# An antibody Fv against a Streptomyces DUF5133 protein

A lone tryptophan sits among arginines on a helical face of the target, a DUF5133 domain-containing protein from Streptomyces. An antibody Fv directed at this face was altered one substitution at a time. All structures and outcomes here were computed, and none was checked by experiment.

Target sequence: MLLPDRHLVADLLSRYRAWERLVLADPLDTTTRSRFEDVAYTLCVLMGQRTAREAIVKAEAYLRRIKPVPIFPEGTERVGPGVGDRP

Starting design: VH: EVQLVESGGGLVQPGGSLRLSCVASGLTISDSAMSWVRQAPGKGLEWVSAIYGGSGITYYSDSVKGRFTISRDSSMNTLYLQMDSLRVEDTAVYFCARDGLDDSDYYGTLINAFDYWGQGTLVTVSS VL: QSVVTQPPSVSAAPGQKVTISCSGGSFNIGAYAVSWYQQLPGTAPKLLIYDNSNRASGIPDRFSGSKSGTSATLDITGLQTGDEADYYCGTFDLDLDARVFGGGTKLTVL

Binder residues are marked VH or VL and numbered sequentially along each chain; unmarked residues belong to the target. Each trial was built on, and compared with, the best design so far, called the reference.

In the starting model, VL Phe27 and VL Leu94 lay against the tryptophan, Trp19, while VL Asp95 and VL Asp97 formed salt bridges with Arg35 and Arg15, respectively. VH loops covered the stretch from Asp5 to Asp11.

## Trial 1: VL D97F

With VL D97F in CDR-L3, predicted affinity was far lower. Phenylalanine could not replace the aspartate's salt bridge to Arg15, which probably contributed. The variant could not be placed reliably on the target, so its contacts were unknown.

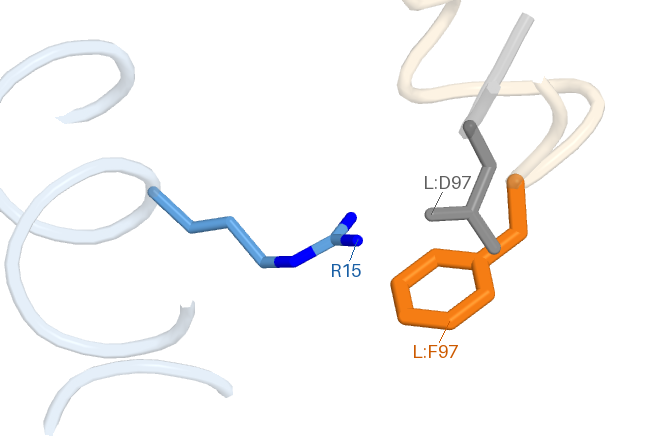
VL D97F beside Arg15, with the old side chain in gray, the new one in orange and the target in blue. The close-ups each come from a single predicted structure, whose polar contacts are dashed; the text counts only contacts that most of the models share.

## Trial 2: VL Y32M

The CDR-L1 substitution VL Y32M ranked higher and became the reference. Tyrosine had rested on Ala18, whereas the more flexible methionine only grazed Ser14 and Ala18. As the Fv shifted, VH Tyr52 gained a hydrogen bond to Asp11, and VL Leu94 left Ala18 but made a backbone hydrogen bond to Arg35. The benefit may have come from these bonds more than from methionine itself.

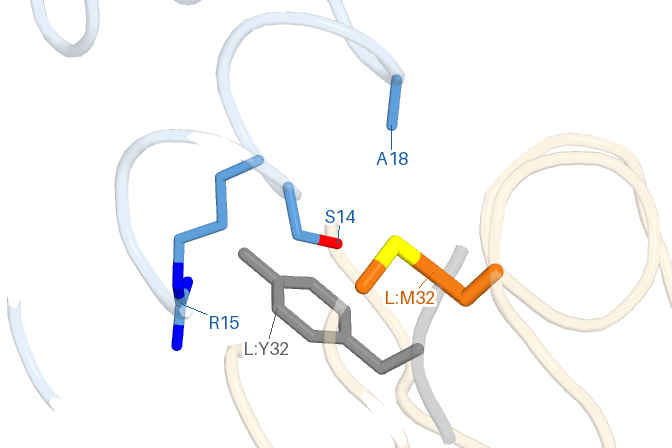
VL Y32M with Ser14, Arg15 and Ala18.

## Trial 3: VL S57W

VL S57W in CDR-L2 left predicted affinity about the same and was dropped. Serine had brushed Pro73, and tryptophan, despite its size, found no lasting partner. A large ring generally helps only when it has a surface to cover.

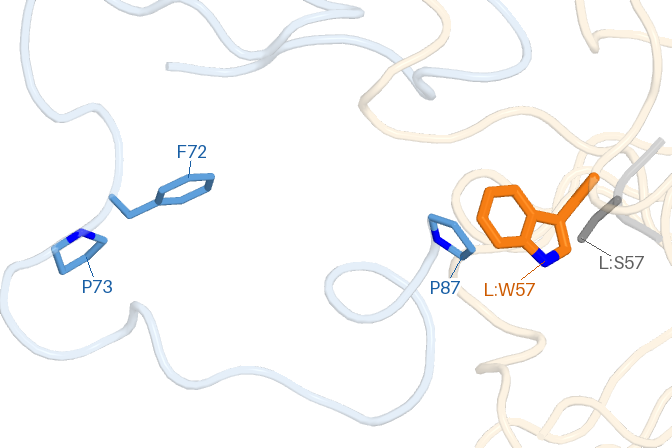
VL S57W with Phe72, Pro73 and Pro87.

## Trial 4: VH S55L

The VH S55L variant was predicted to bind more weakly and was set aside. This CDR-H2 serine had hydrogen-bonded to Asp5 through both backbone and side chain. Leucine kept the backbone bond and the packing, but had no hydroxyl to offer. VH Tyr52 also lost its Leu8 contact and Asp11 hydrogen bond, and VH Leu101 left His7. A new contact between VH Tyr106 and Lys67 apparently did not compensate.

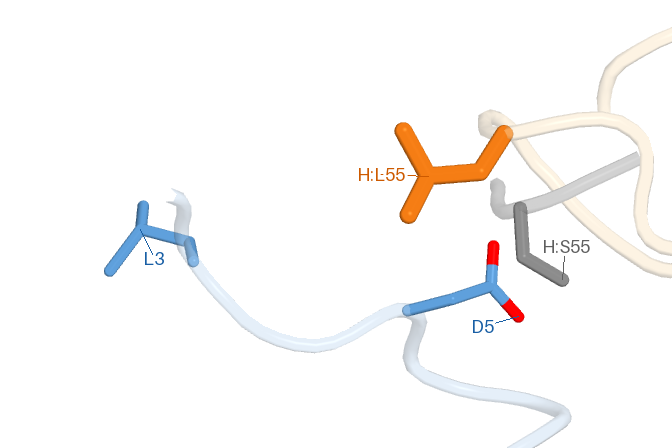
VH S55L with Leu3 and Asp5.

## Trial 5: VH L110M

VH L110M in CDR-H3 ranked level with the reference, which stayed in place. Leucine had only skimmed Asp11 and Ser14, so there was probably little to lose. Methionine made no stable contact, and VH Ile57 slipped off Leu8.

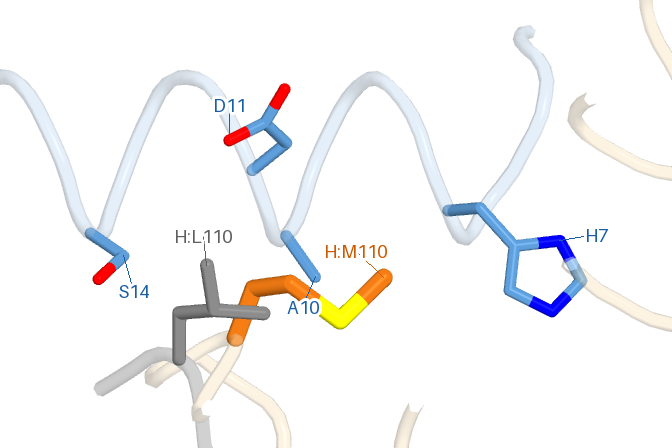
VH L110M with His7, Ala10, Asp11 and Ser14.

## Trial 6: VH Y116L

Predicted affinity hardly moved with VH Y116L, which was not kept. Neither side chain engaged the target steadily from this spot at the end of CDR-H3. VH Ile57 again lost Leu8 without evident cost.

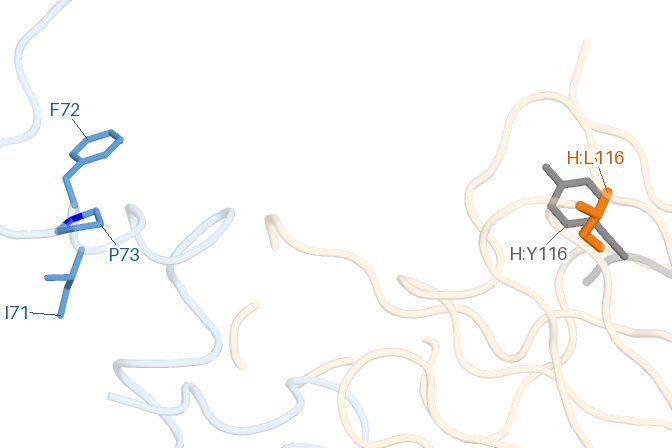
VH Y116L with Ile71, Phe72 and Pro73.

## Trial 7: VH L101Q

VH L101Q in CDR-H3 was expected to give a weaker binder and was discarded. Leucine had nestled against Arg6, His7 and Ala10, while glutamine made only glancing contact with Arg6 and His7. The two are similar in size, so the polar amide was probably a poorer match for alanine's methyl group and the carbon-rich parts of its neighbours.

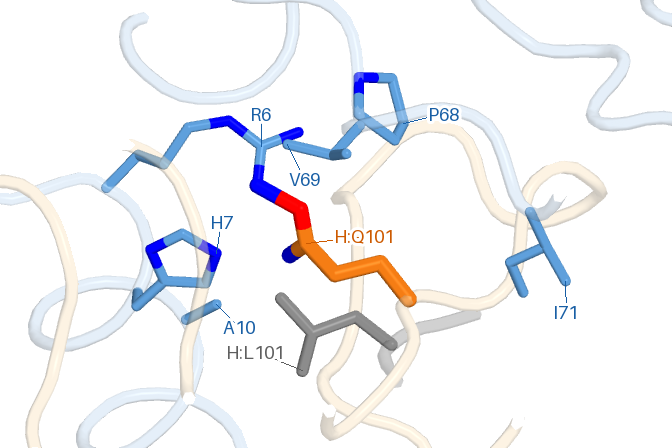
VH L101Q with Arg6, His7, Ala10 and nearby target residues.

## Trial 8: VL L94Y

VL L94Y in CDR-L3 ranked far lower, leaving the reference unchanged. Leucine had fitted against Arg15 and Trp19 while its backbone bonded to Arg35. No dependable binding arrangement emerged for tyrosine, so crowding by its rigid ring was only a possible explanation.

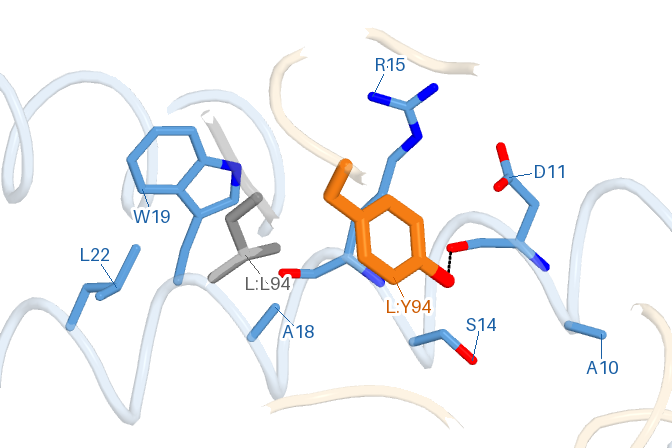
VL L94Y with target residues including Arg15, Ala18, Trp19 and Leu22.

## Trial 9: VL D97R

The charge reversal VL D97R was predicted to bind far more weakly and was rejected. The Arg15 salt bridge disappeared, and the new positive charge sat near Arg35. VL Leu94 lost its backbone bond to Arg35, although it regained Ala18 and VH Leu110 settled against Ala10. Together with the phenylalanine result, this suggested that the position needed its negative charge, since even an uncharged replacement had fared badly.

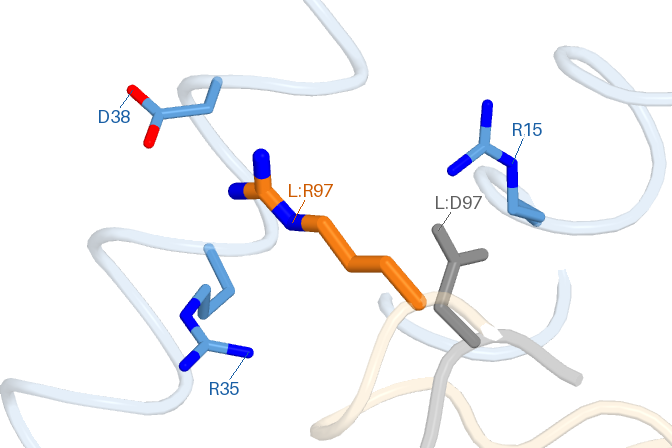
VL D97R with Arg15, Arg35 and Asp38.

## Trial 10: VL L94R

With VL L94R, the Fv was expected to be a far weaker binder, and leucine stayed. The model gave no trustworthy placement to compare with leucine's contacts at Arg15, Trp19 and Arg35. Repulsion was plausible, but neutral tyrosine had also done poorly, so both results pointed toward a need for a compact, nonpolar side chain.

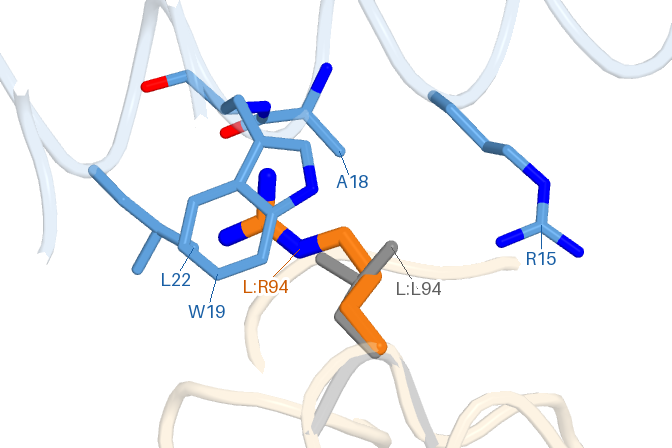
VL L94R laid onto the reference pose, with Arg15, Ala18, Trp19 and Leu22.

## Trial 11: VH Y107H

VH Y107H in CDR-H3 made no appreciable difference to the ranking and was not retained. Tyrosine had contacted Glu60 and made a backbone hydrogen bond to Arg17; after a shift, histidine merely brushed Leu63. The contacts did not explain why these losses were tolerated.

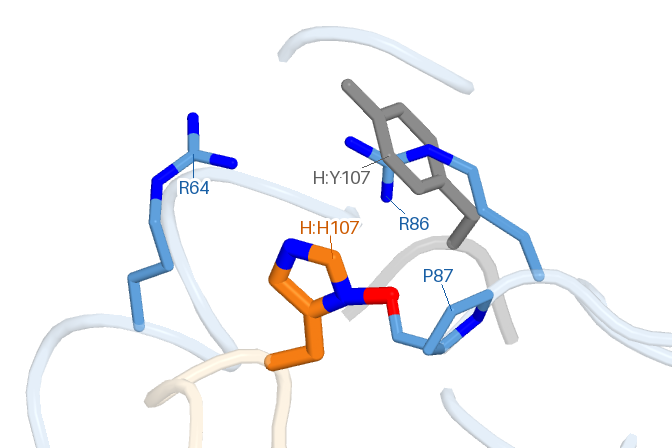
VH Y107H with Arg64, Arg86 and Pro87, the old binder laid onto the new pose.

## Trial 12: VL F92V

The VL F92V variant was predicted to bind about as tightly as the reference and did not replace it. In CDR-L3, phenylalanine had leaned on Arg15, which the shorter valine scarcely reached. VL Asp97 gained a salt bridge with Arg35, perhaps offsetting the reduced packing.

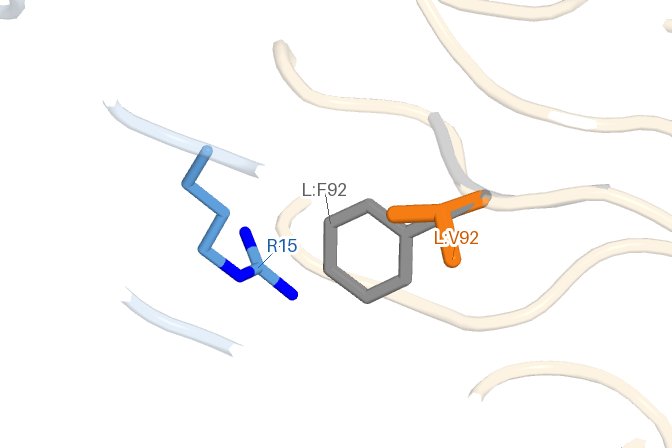
VL F92V with Arg15, the old binder laid onto the new pose.

## Trial 13: VH D102Y

VH D102Y in CDR-H3 ranked about the same and was left behind. Aspartate had lacked a steady partner, whereas tyrosine lay against Ile71. VH Thr109 also met Leu13, VH Leu110 met Leu63 and VL Leu94 met Ala18, while VH Tyr52 lost its packing against Asp11. Added contacts thus did not guarantee higher predicted affinity.

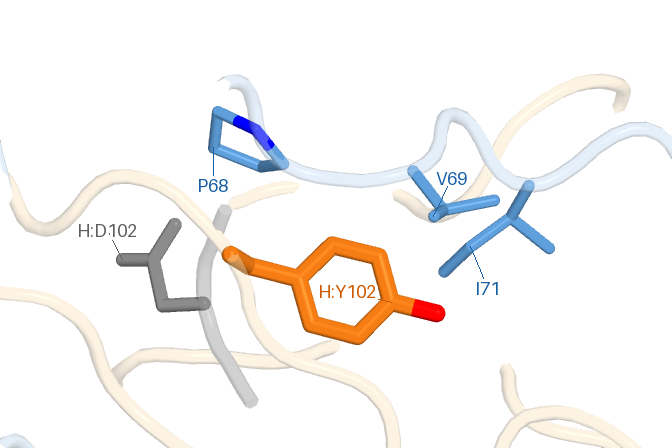
VH D102Y with Pro68, Val69 and Ile71.

## Trial 14: VH T109H

After VH T109H, predicted affinity was essentially unchanged, and the reference stood. This CDR-H3 threonine had lightly touched Ser14, and histidine held no consistent contact, suggesting that neither contributed much.

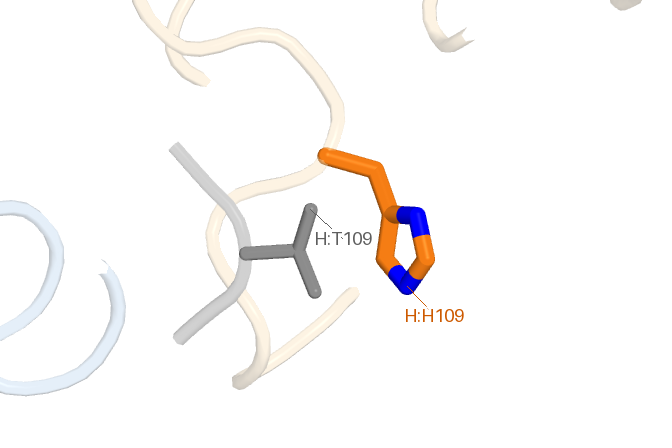
VH T109H, the old binder laid onto the new pose, with no target residue close enough to draw.

## Trial 15: VH G108F

VH G108F in CDR-H3 ranked alongside the reference and was not adopted. Glycine's backbone had hydrogen-bonded to Ser14. In the shifted complex, phenylalanine instead lay against Arg6 and Arg65, possibly an even exchange of hydrogen bonding for packing.

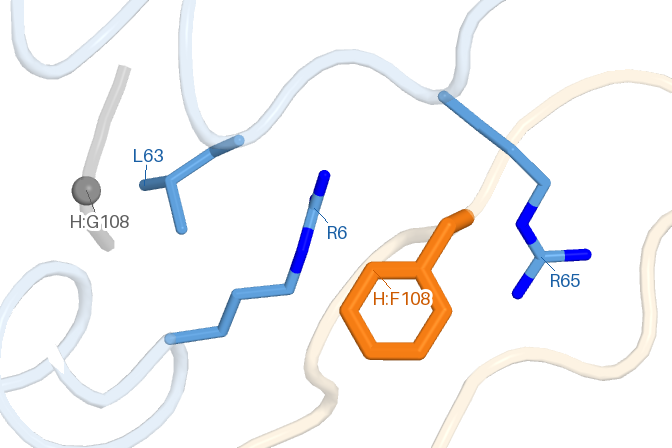
VH G108F with Arg6, Leu63 and Arg65, the old binder laid onto the new pose.

## Trial 16: VH G108T

The VH G108T variant was predicted to bind more tightly and became the reference. Threonine gave up glycine's bonds to Ser14 and only grazed Leu63. Meanwhile, VH Tyr107 gained contact with Lys67, and VH Leu101 lost His7. These contacts did not clearly explain the gain. Because phenylalanine had brought no benefit, removing glycine was not enough; the small, branched threonine may have favored a different loop shape.

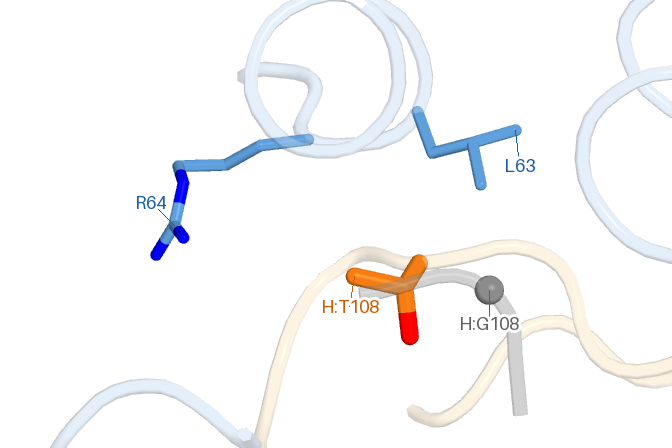
VH G108T with Leu63 and Arg64, the old binder laid onto the new pose.

## The final design

The best design carried VL Y32M and VH G108T and ranked far higher than the start. Its interface was predicted with moderate confidence.

Final sequence: VH: EVQLVESGGGLVQPGGSLRLSCVASGLTISDSAMSWVRQAPGKGLEWVSAIYGGSGITYYSDSVKGRFTISRDSSMNTLYLQMDSLRVEDTAVYFCARDGLDDSDYYTTLINAFDYWGQGTLVTVSS VL: QSVVTQPPSVSAAPGQKVTISCSGGSFNIGAMAVSWYQQLPGTAPKLLIYDNSNRASGIPDRFSGSKSGTSATLDITGLQTGDEADYYCGTFDLDLDARVFGGGTKLTVL

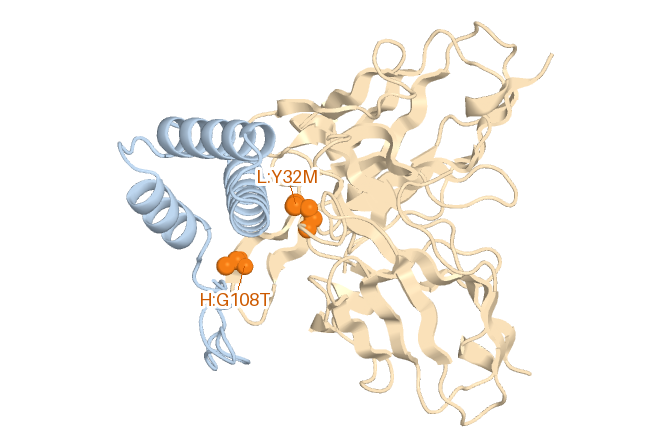
The final complex, with the target in pale blue, the binder in pale orange and the substituted side chains as orange spheres.

## What this target wants

The predictions favored acidic side chains facing the target's arginines. In the final model, VL Asp97 paired with Arg15, VL Asp95 with Arg35, VH Asp31 with Arg6 and VH Asp102 with Arg65, although the trials demonstrated a preference only at VL 97.

They also favored compact, nonpolar leucine at VL 94 against Trp19, and a small hydrogen-bond donor at VH 55 beside Asp5. Leucine was preferred to glutamine at VH 101, though its contacts had faded in the final model. The aromatic VH Tyr52 and VL Phe27 supported the interface but were never varied. Methionine at VL 32 and threonine at VH 108 helped with little direct contact, perhaps by changing how the loops sat.

The changes to avoid were removing or reversing the charge at VL 97, placing a bulky or positive residue at VL 94, losing the hydroxyl at VH 55, and making VH 101 polar.